# Shaping a minibinder against D-aminoacyl-tRNA deacylase

The surface this binder covers on D-aminoacyl-tRNA deacylase from *Digenea* spans a strand, neighbouring loops and parts of helices. It mixes aromatic side chains, positive charges and accessible backbone.

Target sequence: MSSAKIVFQCCMSAKLLVEEGGSETTINKGLIAYVAFLKDCSDEVLHKIAETICTVRLISDSNDKLRSVIDSPCDLLIVPQFCLSGKLKGKCFQYHTAVPKVAAESLYSRLVKSCDTFLRSSATWLSKSCKLSYGTFGIRQILNIETNGPFTHVVEL

Starting design, 88 residues: GRRRRRSFEDLRTDDDILDYIEDVREDDLDDFDVAESRLNYLYFFLDEDGREALPDDVARALDEGEDLSYDQIEEAFDKIERAYRRRR

Folding the sequences together gives this model.
Amino acid sequence: MSSAKIVFQCCMSAKLLVEEGGSETTINKGLIAYVAFLKDCSDEVLHKIAETICTVRLISDSNDKLRSVIDSPCDLLIVPQFCLSGKLKGKCFQYHTAVPKVAAESLYSRLVKSCDTFLRSSATWLSKSCKLSYGTFGIRQILNIETNGPFTHVVEL
Amino acid sequence: GRRRRRSFEDLRTDDDILDYIEDVREDDLDDFDVAESRLNYLYFFLDEDGREALPDDVARALDEGEDLSYDQIEEAFDKIERAYRRRR
Repeated sequence: MSSAKIVFQCCMSAKLLVEEGGSETTINKGLIAYVAFLKDCSDEVLHKIAETICTVRLISDSNDKLRSVIDSPCDLLIVPQFCLSGKLKGKCFQYHTAVPKVAAESLYSRLVKSCDTFLRSSATWLSKSCKLSYGTFGIRQILNIETNGPFTHVVEL
Repeated sequence: GRRRRRSFEDLRTDDDILDYIEDVREDDLDDFDVAESRLNYLYFFLDEDGREALPDDVARALDEGEDLSYDQIEEAFDKIERAYRRRR
């Protein structure tokens, strides 16, 4: 049984705008990870999810070699998106496989922290002033993405 | 209500949940598939009190992705609404 569903997109840049008076956050060239937690998700899998996000090789370097966030190095944007759990029934979606909101919020916070810890263990990532940014859970935000041919991938962990 | 309808409302407060239910009752109960989908969306946001208000068979169906009858959907919205109004 899968514990999470993640969509990856490569970007040239991305921006999150908080509708309710919050700050604006941006990333440059990097990876966007949209994350939904499924109802069997537990703490044991969070480090695997963070490792996957930080090490998956989806970003082209100047020699057309695929690199990860931590190895490029490049920026990372994490976005909570429970709707990825959706199952199409007729013309409508059902979300019965998602963990409830309270559990999802806790898992999301800990995932972001795990990614931050993982990336900061790399002297190269730190020295290049790369950013980890993330969407605020439970608040609608406006997402602007610039990409040159989205290389969108789906993984279930 | 007078406010603009939005898909995928962010349900952060008890009032958000109550407003959501009111919107469903005004506009979506005539379409069974839409009403069922709106209830499934709401279920994600319910806390323990909201979930405990549901009849056992309804809660099980929502947890398992099983079909609900129209009467079950209508009862679910009613029970959830009563639970959240009672907390005031």

At the outset, the binder's second helix lies against target F82 and much of the stretch from C92 to K101, while its N-terminal loop reaches target R140. All structures, and all verdicts on whether binding rises, falls or holds, are computed rather than measured. Each mutant is made from and compared with the working design, the best so far.

## 1. N40S

Is binding up, down or flat after N40S? Up, by a large predicted margin.

On the binder's second helix, N40 rests against target Q94. Serine keeps that contact, adds target Y95 and hydrogen-bonds to its backbone. The shorter side chain probably fits better this close to the target's main chain. Binder L11 loses its backbone hydrogen bond to target K101, but N40S is carried forward.

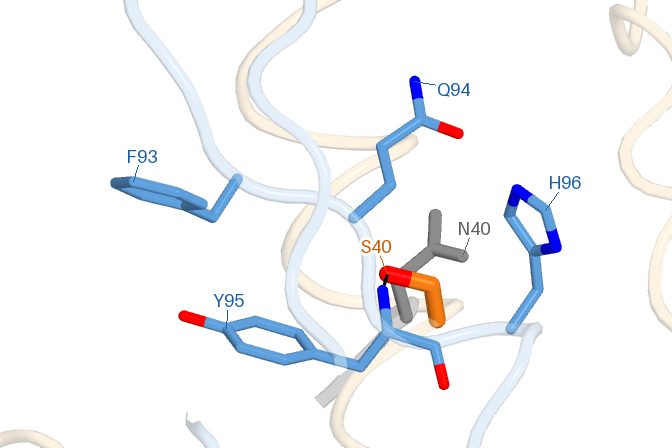
N40S beside target F93, Q94, Y95 and H96, with the old side chain gray, the new one orange and target residues blue. In every panel, a dashed line is a polar contact in that particular model; some don't hold up in repeat predictions, and the text doesn't count them.

## 2. S40N+L68A

With S40N+L68A, is binding tightened or loosened? Much loosened, by the look of the prediction.

The mutant cannot be placed reliably on the target. Restoring asparagine removes the serine that bonds to target Y95, a likely cause. Binder loop residue L68 has no consistent target contact, though shortening it could affect the fold. Neither substitution is kept.

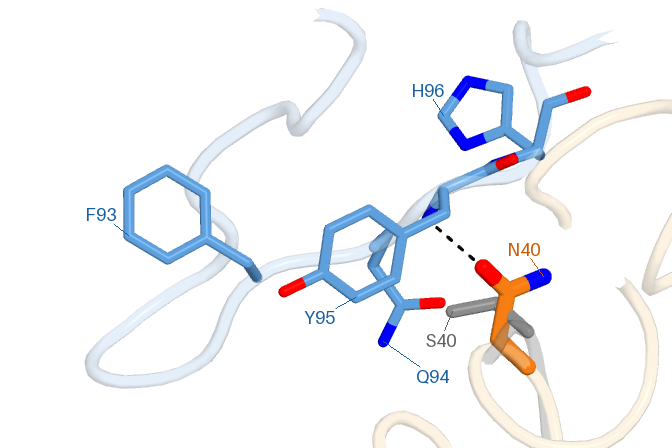
S40N near target Q94 and Y95.

## 3. L11W+D63W

Can I order L11W+D63W without worrying about losing binding? No, binding is predicted to drop sharply.

Binder loop residue L11 only grazes target K101, and D63, on the fourth helix, has a backbone hydrogen bond with target K39. With both as tryptophan, no dependable complex emerges. Added bulk or lost negative charge could be responsible. The working design stands.

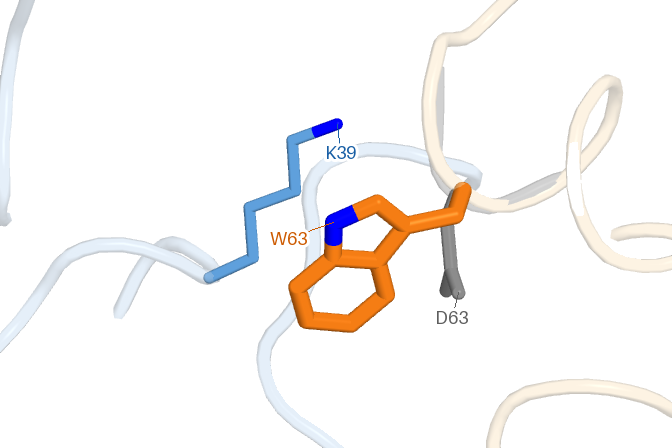
D63W beside target K39.

## 4. Y41H+R51E

Up, down or flat: where does Y41H+R51E take binding? Far down, as computed.

Binder Y41 lies against target F82 and Y95, and R51, on the third helix, against target P100. Histidine offers a smaller, more polar ring, while glutamate shortens the side chain and reverses its charge. Either could hurt, but the mutant's placement is too uncertain to tell. Both are discarded.

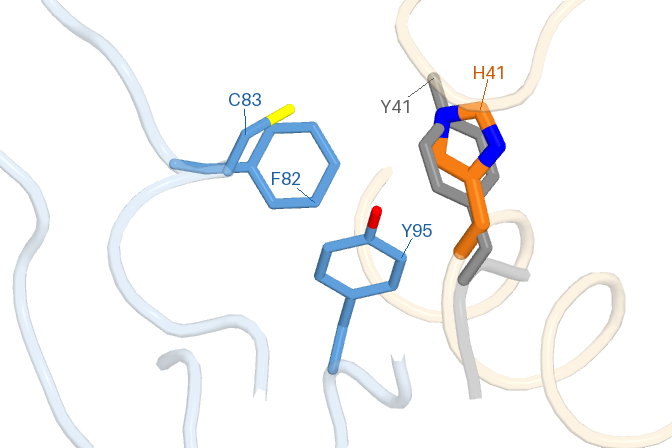
Y41H with target F82, C83 and Y95.

## 5. D10F+E36Y

Does D10F+E36Y tighten or loosen binding? It tightens it, according to the prediction.

In the binder's loop, D10 touches target G138, whereas F10 also covers K101 and F137. On the second helix, Y36 gives up the salt bridge from E36 to target K89, retains Q94 and reaches H96. Binder L11 and L62 gain backbone hydrogen bonds with target K101 and H96, respectively. Both rings plausibly bury more surface, though their contributions cannot be separated. The pair joins N40S in the working design.

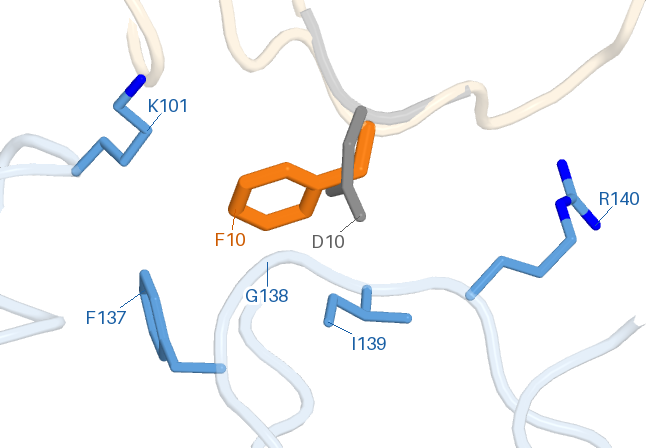
D10F among target K101, F137, G138 and R140.

## 6. Y36L+F44W

Can I order Y36L+F44W and expect to keep binding? No, a large loss is predicted.

Binder L36 retains target Q94 but loses H96. On the same helix, F44 nestles among target F82, A98, V99, P100, K101 and A104, with a backbone-to-backbone hydrogen bond to K101. W44 loses that bond, along with A98 and A104, instead bonding to the V99 backbone and touching F137. The larger ring may not fit the same seat. Neither substitution is adopted.

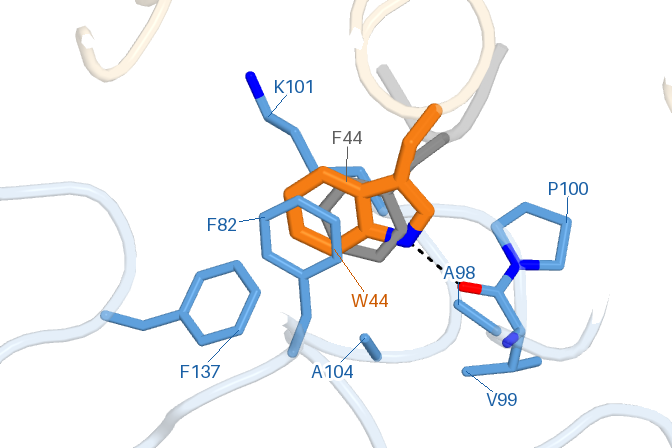
F44W amid target F82, V99, K101 and F137.

## 7. F10N+L11Y

Is binding up, down or flat after F10N+L11Y? Down, in the computed comparison.

Binder N10 touches only target I139, giving up the phenylalanine's contacts with K101, F137 and G138. Binder Y11 keeps leucine's backbone hydrogen bond to target K101 and adds nothing. Lost nonpolar coverage at position 10 seems the likelier cause. The working design is unchanged.

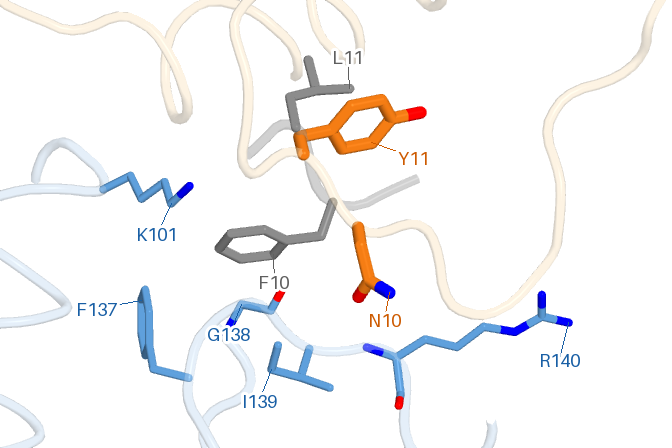
F10N+L11Y near target K101, F137, G138 and I139.

## 8. F44G+L62P

With F44G+L62P, is binding tighter or looser? Far looser, as modelled.

Binder G44 preserves the backbone bond to target K101 but has no side chain to pack. On the fourth helix, P62 touches target H96 without leucine's backbone hydrogen bond. Glycine and proline can also destabilize helices, so both may contribute. Although binder D63 gains a salt bridge with target K39, the mutant is dropped.

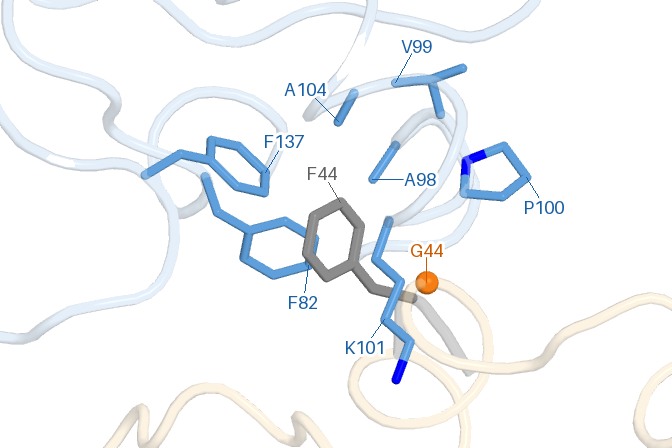
F44G with target F82, A98 and K101.

## 9. L11Q+R51W

Can I order L11Q+R51W without risking binding? No, it is expected to fall steeply.

In the working design, L11 has a backbone hydrogen bond with target K101, and R51 leans on target P100. The mutant finds no convincing bound position, so its contacts cannot show whether the polar glutamine or the bulky tryptophan matters more. Neither goes forward.

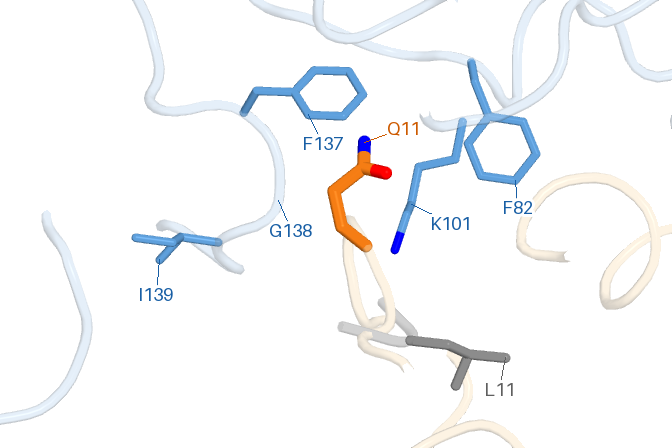
L11Q, laid onto the earlier design's pose, near target F82, K101 and F137.

## 10. F45Y+R51A

Up, down or flat: what follows F45Y+R51A? Predicted binding goes down.

On the binder's second helix, Y45 meets target F82 and K101 just as F45 does, but A51 no longer reaches target P100. Binder F10 also shifts from target K101 and F137 toward I139 and R140, and binder L11 loses its backbone bond. Either the added hydroxyl or the missing arginine could unsettle this region. Both substitutions are left behind.

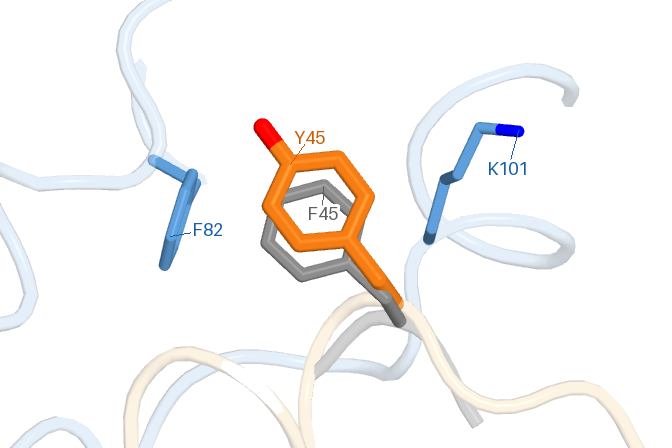
F45Y beside target F82 and K101.

## 11. F44V

Is binding tightened or loosened by F44V? Seemingly neither, the prediction suggests.

Binder V44 keeps target F82, A98 and the backbone bond to K101, while shedding the ring's other contacts. Binder R12 gains a backbone hydrogen bond with target K101. A compact hydrophobic side chain apparently suffices here. With no clear gain, the working design retains F44.

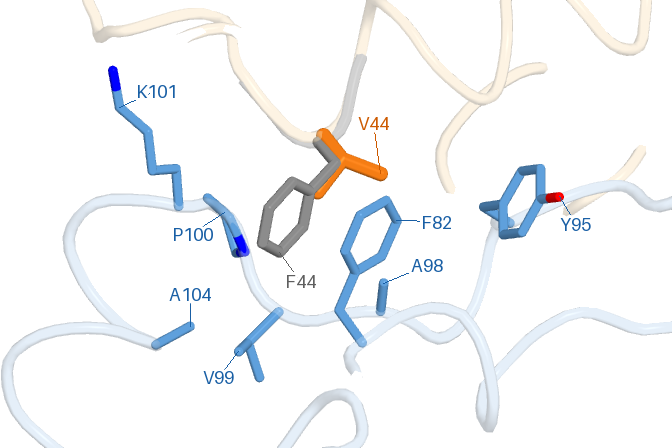
F44V among target F82, A98 and K101.

## 12. F10D+F44W

Can I order F10D+F44W without fear of weaker binding? No, the predicted drop is large.

Binder D10 touches target R140 and bonds to its backbone, but leaves K101, F137 and G138. Binder W44 again trades the backbone bond with target K101 for one with V99. This repeat casts suspicion on tryptophan, though it is never tested alone. The working design stays.

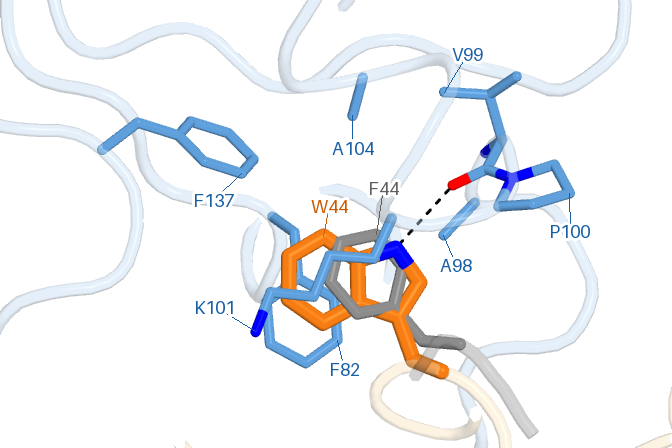
F44W near target F82, V99, P100 and K101.

## 13. F10V+D67W

Does binding go up, go down or stay flat with F10V+D67W? Down, by the computed result.

Binder V10 meets target G138 and R140 but misses K101 and F137. In another binder loop, W67 forfeits aspartate's salt bridge to target K89 and finds no lasting replacement. Shorter reach and lost charge pairing are both plausible causes. The pair is set aside.

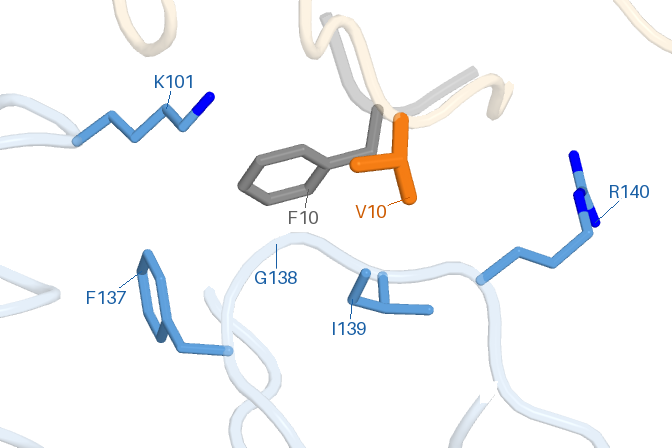
F10V with target K101, F137, G138 and R140.

## 14. F8E+F44Q

With F8E+F44Q, does binding tighten or loosen? It loosens greatly, judging by the prediction.

Binder loop residue F8 lightly brushes target C83, Y95 and R140, while F44 occupies the largely nonpolar site around target F82. Polar replacements would probably be costly to bury, but no trustworthy bound structure is available to check. Neither is retained.

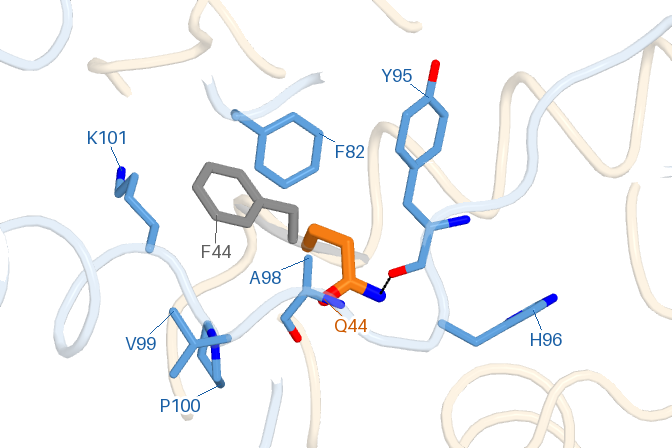
F44Q amid target F82, Y95, A98 and K101.

## 15. F32H+F44V

Can I order F32H+F44V without worrying about losing binding? Yes, binding is predicted to improve.

Binder V44 again keeps target F82, A98 and the K101 backbone bond. Binder R12 again bonds to K101, and R6 now rests against target R140. Position 32, on the binder's second helix, has no stable target contact before or after. Since F44V alone is about neutral, F32H appears to supply the gain, at least alongside valine, though direct contacts do not explain how. Both are kept.

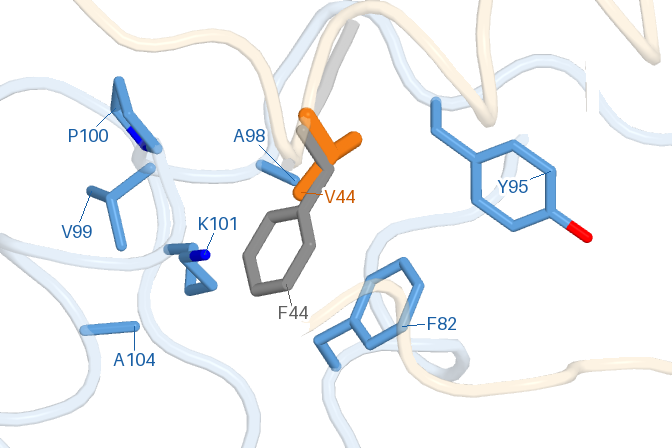
F44V beside target F82, A98 and K101.

## What the predictions favor

The best design carries D10F+F32H+E36Y+N40S+F44V and is predicted to bind far better than the start.

Final sequence: GRRRRRSFEFLRTDDDILDYIEDVREDDLDDHDVAYSRLSYLYVFLDEDGREALPDDVARALDEGEDLSYDQIEEAFDKIERAYRRRR

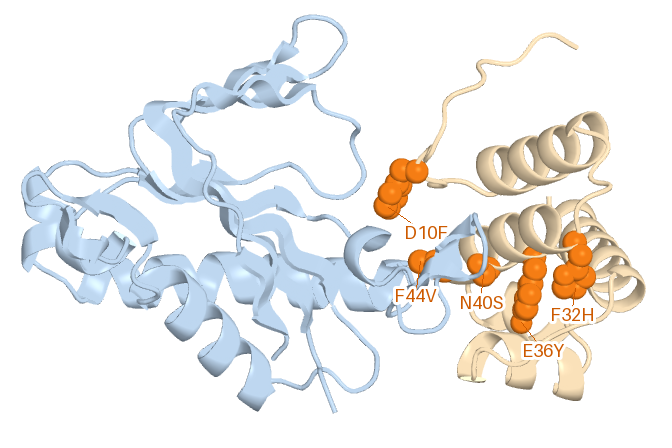
The final complex, with the target pale blue, the binder pale orange and side chains that differ from the start as orange spheres.

The binder's second helix carries the core of the interface. The predictions most clearly favor serine at position 40, bonding to the backbone of target Y95. At binder position 44 they accept valine or phenylalanine, both covering target F82 and A98 while preserving the backbone bond to K101. They favor aromatic F10 and Y36 as a pair, reaching target F137 and H96 respectively, and H32 alongside V44.

They also support keeping binder Y41 and F45 against target F82, R51 against target P100, and L11 beside target K101. Substitutions to avoid include tryptophan, glycine or glutamine at binder position 44, small or polar residues at 10, and tryptophan in place of the aspartates near target lysines. These cautions come from paired substitutions, so each is provisional.